Substitutions in a minibinder against a DUF6292 domain-containing protein

The target is a DUF6292 domain-containing protein from Amycolatopsis.

Target sequence: MPFTARPQIGPDLEFSTRLREYVHRVSVAIGVGWESCAVDTSSPATGYIAVDWRLPGHADRDVAVLWDETQGWSVAIETHSGEDLIVVALLGGSLTPDPSAVADFLADVRGGTLAAPGAPVVPLPRPDLTASLDRHAAAPLLS

Starting minibinder sequence: SVERILKFFIRKAVGNDKDYEKFEYFDGNNLIVEVRHKRRIYVYIFERDPDDPDIFNEPTILRYKREGQ

Folding the sequences together gives this model.
């Protein structure tokens, strides 16, 4: 069955747009430029933020701040072998917390004093997730 | 961050499977990375920042289906 190489129709444009905007708002809240962010809406939809700071006890390893539609926000380190990311903390609770809540979570992780994890994340169908992301739509970000 | 973003998303796309082809080239100011793996082609498009030519901005990620004969 032959196929031609052509663009695959991606996920709903609205979802893609809202997720990118939300991840960018979180990146601003944590002090990272959007050039260090990327979003991929293929299942599971994923957000990636590259940070330059390191974690206590893992000073030699890159740190990523991750979001996905099944587990929400988390913090991960790259192993010395470079083959895997190890999640060291999960935020829990809402899939789409306010950006300031994510910033507070990261401050706790960076300080090494993270309390017990919040409630397990409950995944949402894409339309409900899109609606949840929509409440973070706001006036354009300034600088 | 191009290298970190690519490393993460290629791994998301192909997992631990090393049997893929990667092609990198410029289209004008944009860096294009094509990854061909099994029945898929993944295209990562990094646009150069208009205000800083040393920076590439968040990529657009496209996916194509391909079946050979």
């Amino acid at each position: 069955m032959p196929f031609t190489a052509r663009p695959q129709i991606g996920p709903d444009l609205e979802f893609s747009t809202r997720l990118r905007e939300y991840v960018h708002r979180v990146s601003v809240a944590i002090g990272v430029g959007w050039e260090s962010c990327a979003v991929d809406t293929s299942s599971p939809a994923t957000g990636y933020i590259a940070v330059d700071w390191r974690l206590p006890g893992h000073a030699d390893r890159d740190v990523a701040v991750l979001w996905d539609e099944t587990q929400g926000w988390s913090v991960a380190i790259e192993t010395h072998s470079g083959e895997d990311l190890i999640v060291v903390a999960l935020l829990g609770g809402s899939l789409t917390p306010d950006p300031s809540a994510v910033a507070d979570f990261l401050a706790d992780v960076r300080g090494g004093t993270l309390a017990a994890p919040g409630a397990p994340v409950v995944p949402l169908p894409r339309p409900d997730l899109t609606a949840s992301l929509d409440r973070h739509a706001a006036a354009p970000l300034l600088s | 961050s191009v290298e970190r973003i690519l490393k993460f998303f290629i791994r998301k796309a192909v997992g631990n499977d090393k049997d893929y082809e990667k092609f990198e080239y410029f289209d004008g100011n944009n860096l294009i990375v094509e990854v061909r793996h099994k029945r898929r082609i993944y295209v990562y498009i990094f646009e150069r920042d208009p205000d800083d030519p040393d920076i590439f901005n968040e990529p657009t990620i496209l996916r194509y289906k391909r079946e050979g004969q």

All structures here are predicted, and every binding outcome is calculated from their interfaces rather than measured.

What does Arg11His/Glu67Ala do to the starting design, our first reference? Predicted affinity is essentially unchanged. In the binder's first helix, His11 keeps arginine's hydrogen bond to the backbone of target Glu83 and gives up a salt bridge to Asp84, while adding contact with Leu85. The binder's loop residue Glu67 only grazes target Phe3, so alanine has little to lose.

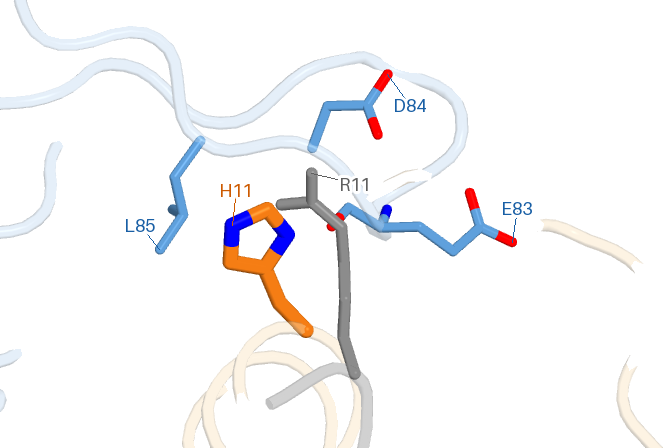
Arg11His is shown beside target Glu83, Asp84 and Leu85, with the old side chain gray, the new one orange and target residues blue. Throughout, dashed lines are the polar contacts of just the one model drawn; the description keeps to bonds found in a majority of the models.

How does Phe9Ala, in the same helix, fare? It ranks level with the reference. Binder Phe9 lies against target Ala38, Val39, Asp40 and Tyr48, and alanine keeps none of this, although binder Ile5 picks up target Cys37. The ring appears dispensable despite its broad contact.

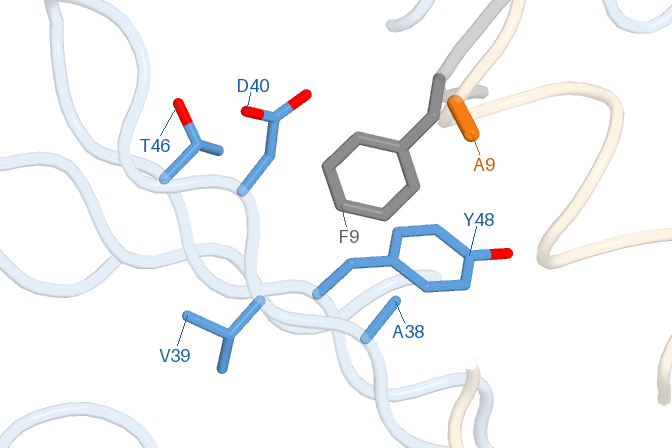
Phe9Ala is shown with target Ala38, Val39, Asp40, Thr46 and Tyr48.

What follows from Arg11Asn/Lys65Asp? The calculation shows no preference. Binder Asn11 retains only the hydrogen bond to the backbone of target Glu83. On the binder's fourth strand, Asp65 drops lysine's faint contact with target Thr4, Ala5 and Gln8. Both replacements of binder Arg11 lose the salt bridge to target Asp84, which suggests that it contributes little.

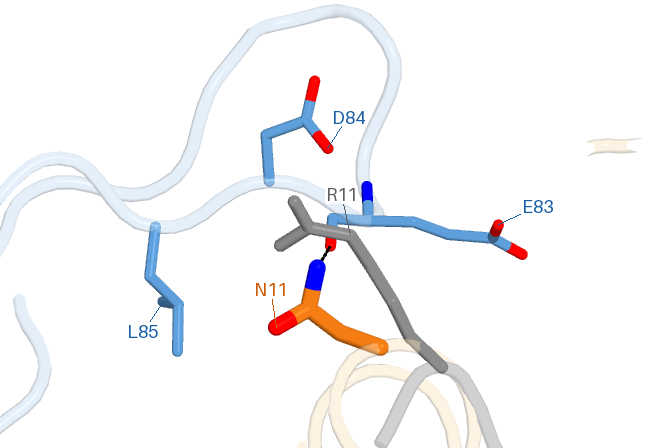
Arg11Asn is shown with target Glu83, Asp84 and Leu85.

What is the effect of Ser1Thr, at the binder's N-terminus? Predicted affinity decreases. Serine brushes target Glu35, Ser36 and Ala50, whereas threonine rests against Ser36. The extra methyl group may be awkward here, but the contacts do not explain the loss.

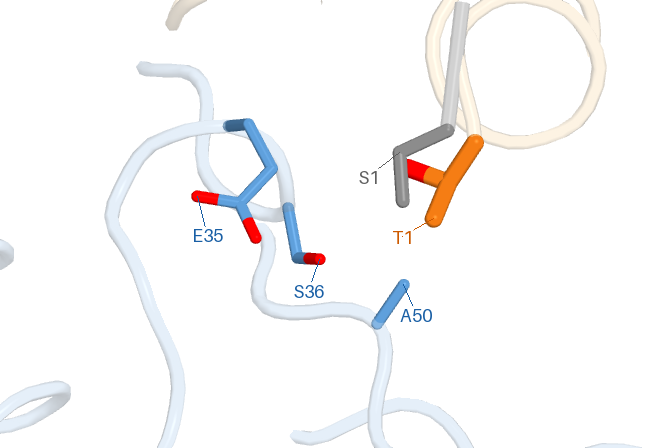
Ser1Thr is shown with target Glu35, Ser36 and Ala50.

What about Glu58Phe, in the loop before the binder's fourth strand? There is no predicted gain or loss. Glutamate forms a salt bridge with Arg20, on a target helix, and touches Cys37 and Ala38. Phenylalanine cannot make that bridge, but contacts the same target residues plus Trp34 and Val39. Added nonpolar contact may offset the missing charge pair.

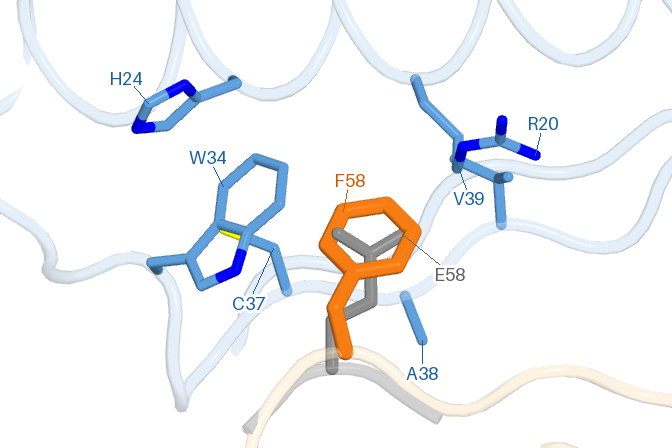
Glu58Phe is shown with target Arg20, Trp34, Cys37, Ala38 and Val39.

How does the first helix respond to Ile5Trp? The variant ranks worse. Binder Ile5 sits against target Ser36, Ala38 and Tyr48. Tryptophan keeps the last two, reaches Glu35 and Cys37, and hydrogen-bonds to the Cys37 backbone. However, binder Arg11 loses its packing against target Asp84, and binder Ile55 leaves target Glu35. The large ring may disturb the fit elsewhere.

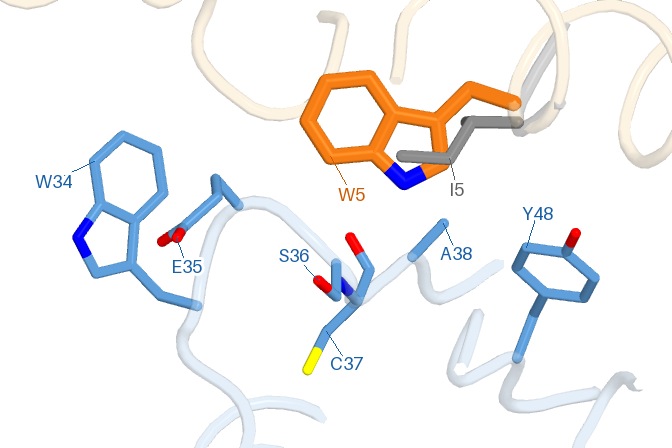
Ile5Trp is shown with target Glu35, Ser36, Cys37, Ala38 and Tyr48.

What happens with Glu58Lys? It is disfavored by the calculation. Binder Lys58 touches only target Trp34, and the salt bridge to Arg20 is gone. The binder moves: its Leu62 meets target Asp40, its Arg63 loses a salt bridge to that aspartate, and its Asn57 leaves target Trp34. Since phenylalanine loses the Arg20 bridge without penalty, a plausible cause is placing a positive charge near that arginine.

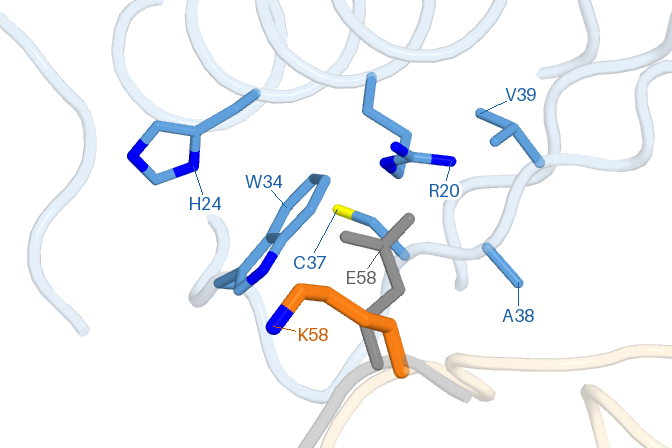
Glu58Lys is shown with target Arg20, Trp34, Cys37, Ala38 and Val39.

Does Asn57Phe, next door in the loop, make a difference? Predicted affinity holds steady. Both the old and new side chains lie against target Trp34, and the ring finds no additional partner.

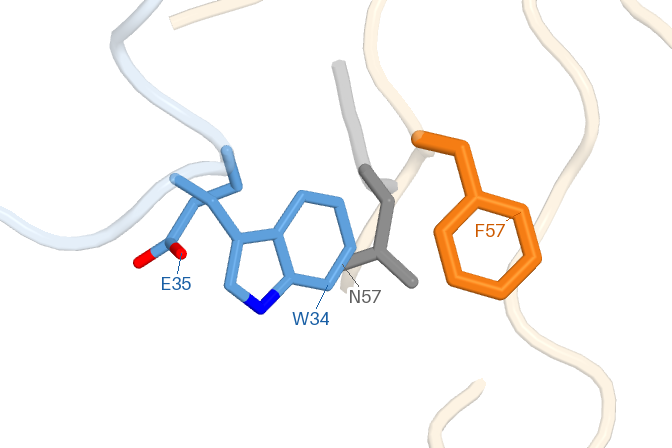
Asn57Phe is shown with target Trp34 and Glu35.

Where does Arg4Ile/Arg40Leu leave the design? It brings a large predicted loss. In the reference, Arg4 of the binder's first helix lies against target Ala50, forms a salt bridge with Asp62 and hydrogen-bonds to the backbones of Val51 and Val63. Arg40, on the binder's third strand, hydrogen-bonds to target Gln8. Neither nonpolar replacement can supply such bonds, and the variant cannot be placed reliably on the target. Either substitution could be responsible.

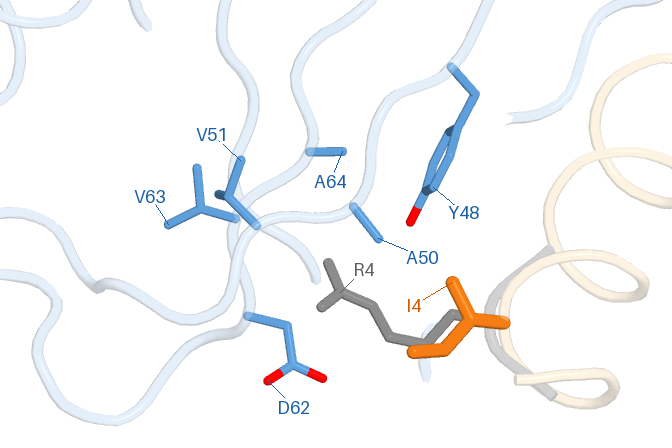
Arg4Ile is shown with target Ala50, Val51, Asp62 and Val63.

And Arg4Gly/Phe56Ile? This variant ranks far worse. Its position on the target is too uncertain to read contacts from. Glycine removes the whole side chain of binder Arg4 and tends to destabilize helices, while the binder's loop residue Phe56 only skims target Glu35 in the reference. Losing Arg4 is the likely common cause here and in the previous variant, although neither isolates it.

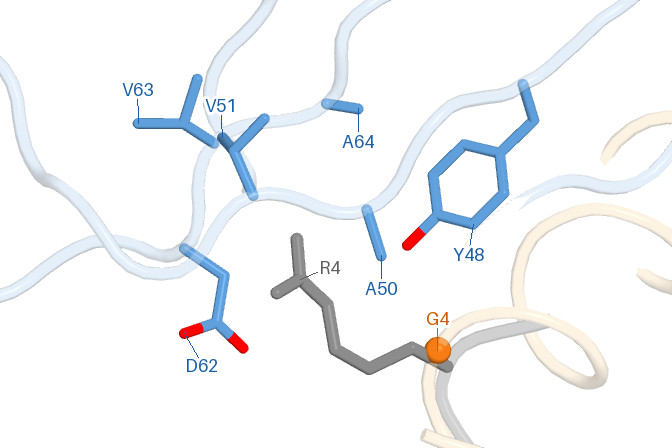
Arg4Gly is shown with target Ala50, Val51, Asp62 and Val63.

How does Lys12Gln/Ile41Pro compare? Predicted affinity falls. Lys12, in the binder's first helix, forms a salt bridge with target Asp40 and hydrogen-bonds to Thr46 and the backbones of Ser42 and Pro44. Glutamine touches and hydrogen-bonds to Asp40 alone. Binder Pro41 loses isoleucine's marginal contact with target Ala5 and may distort the third strand. The binder also repositions, with its Phe8 replacing its Phe9 against target Asp40. The loss cannot be assigned to one substitution.

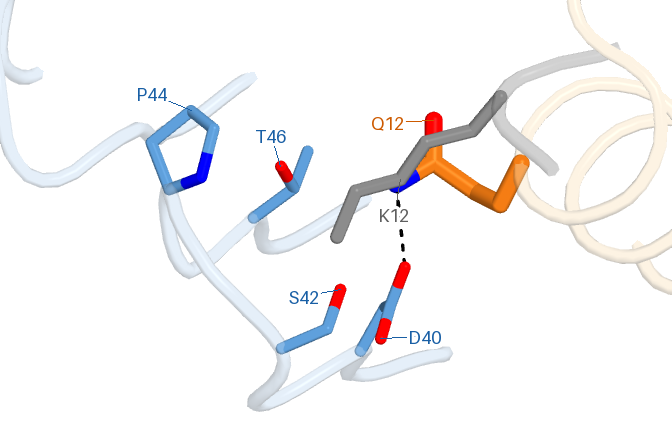
Lys12Gln is shown with target Asp40, Ser42, Pro44 and Thr46.

What comes of Tyr64Met, on the binder's fourth strand? The ranking hardly moves. Tyrosine rests against target Arg6 and Pro7, while methionine only grazes these and Gln8. Close contact with this N-terminal stretch of the target seems to add little.

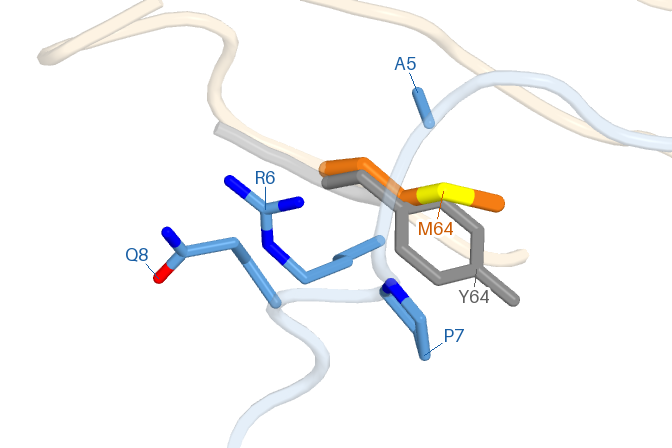
Tyr64Met is shown with target Arg6, Pro7 and Gln8.

What does the calculation make of Phe8Tyr/Glu58Phe? The pair is disfavored. Phe8, in the binder's first helix, nestles among target Thr46, Tyr48, Leu66 and Leu85, but tyrosine keeps only Tyr48 and Leu85. Binder Lys12 also loses its bond to the backbone of target Ser42. Binder Phe58 makes the same contacts as when it was neutral alone, which points to Tyr8. Its hydroxyl probably fits poorly in this largely nonpolar site.

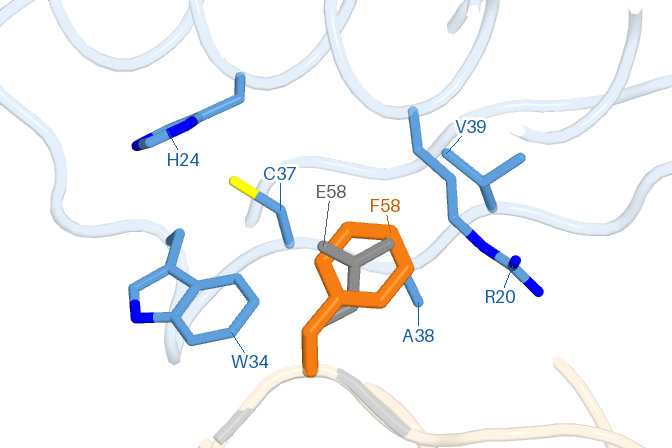
Glu58Phe is shown with target Arg20, Trp34, Cys37, Ala38 and Val39.

How does Phe9Tyr/Lys12Thr turn out? Predicted affinity stays about where it was. Binder Tyr9 keeps target Ala38 and hydrogen-bonds to the Val39 backbone, while binder Thr12 merely touches target Asp40. The binder settles differently, bringing its Phe8 against target Val39 and Asp40 and its Ile5 against Cys37, while its Glu58 leaves Ala38. These gains may compensate for lysine's lost bonds, so binder Lys12 is not indispensable.

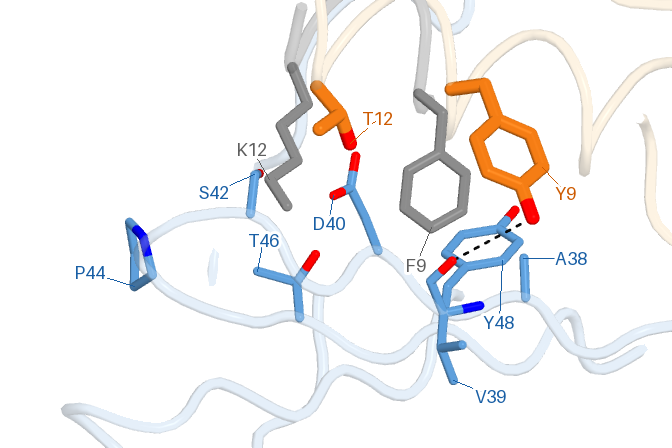
Lys12Thr and Phe9Tyr are shown with target Ala38, Val39, Asp40, Ser42, Pro44, Thr46 and Tyr48.

What does Lys65Pro do on the fourth strand? It gives a predicted gain and becomes the reference. Proline makes no lasting contact with the target, where lysine made only faint ones. Elsewhere, binder Ile5 gains target Cys37 and binder Phe8 gains Asp40, while binder Glu58 loses Ala38. Aspartate at this position, paired with Arg11Asn, brought no gain, so proline's backbone restraint may matter more than removing lysine. The contacts leave the cause unsettled.

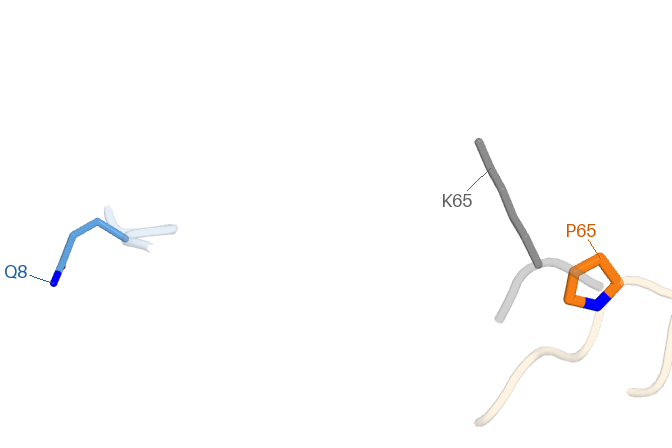
Lys65Pro is shown with target Gln8.

With Pro65 in place, how does Glu58Ala/Leu62Glu fare? Predicted affinity increases, and both substitutions are carried forward. Binder Ala58 gives up the salt bridge to target Arg20, but its backbone hydrogen-bonds to Arg20 and to the Trp34 backbone, and it nestles against Trp34 and Cys37. A small side chain may let the loop approach more closely. On the binder's fourth strand, Glu62 just brushes target Phe3, where leucine had no stable partner. As the binder shifts, its Phe8 trades target Ala38 and Asp40 for Leu66 and Leu85, its Phe9 gains Thr46, and its Arg11 loses a bond to the Gly82 backbone. Neither substitution can take sole credit.

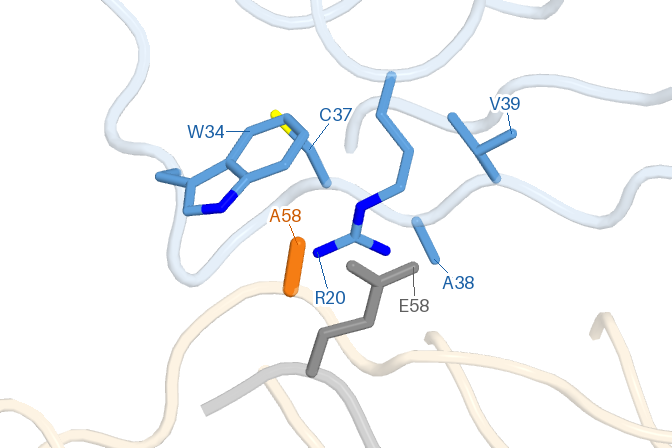
Glu58Ala is shown with target Arg20, Trp34, Cys37, Ala38 and Val39.

What is the result of Lys7Arg/Thr60Ile? The variant ranks better and takes over as the reference. In the binder's first helix, Lys7 only skims target Ser81 and Gly82, whereas arginine lies against Gly82. On the fourth strand, binder Ile60 grazes target Arg20 just as threonine did. Arginine's closer fit could help, as could isoleucine's preference for strands, but their effects are not separated.

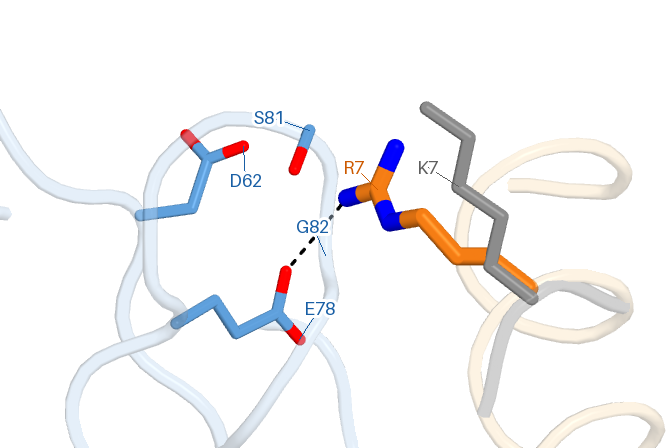
Lys7Arg is shown with target Asp62, Glu78, Ser81 and Gly82.

How does Ser1Met/Phe8Glu perform against this reference? Predicted affinity drops sharply. Binder Met1 touches target Glu35, Ser36 and Ala50, but loses serine's backbone hydrogen bond to Glu35. Binder Glu8 keeps target Tyr48 and loses Thr46, Leu66 and Leu85. Binder Asn57 gains a bond to the backbone of target Glu35, but binder Phe9, Arg11 and Lys12 lose interactions with target Thr46, Asp84 and Ser42, respectively. A charge in the nonpolar site is probably costly, though the earlier Ser1Thr result suggests that position 1 may contribute too.

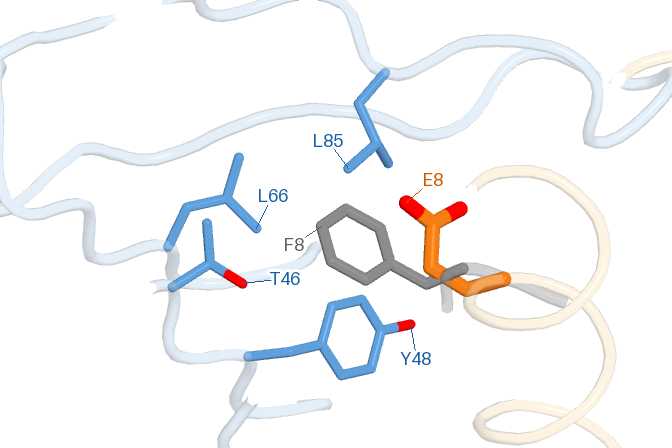
Phe8Glu is shown with target Thr46, Tyr48, Leu66 and Leu85.

The best design overall carries Lys7Arg/Glu58Ala/Thr60Ile/Leu62Glu/Lys65Pro. It ranks far better than the start, and its interface is predicted with confidence.

Final sequence: SVERILRFFIRKAVGNDKDYEKFEYFDGNNLIVEVRHKRRIYVYIFERDPDDPDIFNAPIIERYPREGQ

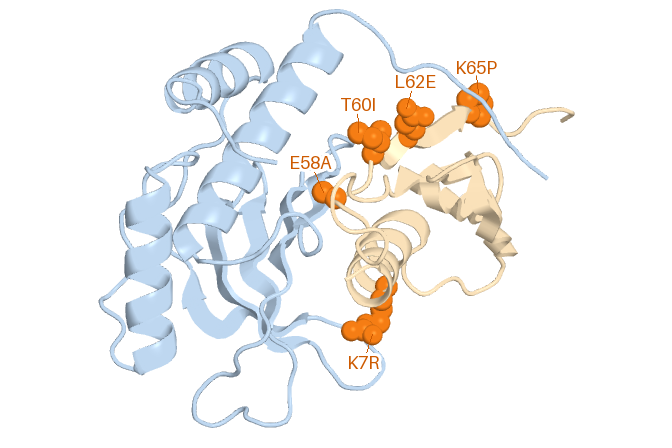
The whole final complex is shown with the target pale blue, the binder pale orange and the side chains that differ from the start as orange spheres.

For this target, the predictions favor a binder whose first helix combines a polar anchor with well-fitted nonpolar side chains. Binder Arg4 hydrogen-bonds to the backbones of target Val51 and Val63 and, in the final design, forms its salt bridge with Glu78. Binder position 5 suits isoleucine against target Ser36, Ala38 and Tyr48, and position 8 suits phenylalanine among Thr46, Tyr48, Leu66 and Leu85. Binder Phe9, Arg11 and Lys12 add contacts, but each is replaceable in at least one variant.

In the binder's loop, the calculation favors Ala58, whose backbone bonds to target Arg20 and Trp34, together with Glu62 on the following strand. It also favors Pro65, and Arg7 paired with Ile60. The predictions argue against threonine at binder position 1, tryptophan at 5 and lysine at 58. With less certainty about the cause, they also disfavor losing Arg4, putting a hydroxyl or negative charge at position 8, and combining Gln12 with Pro41.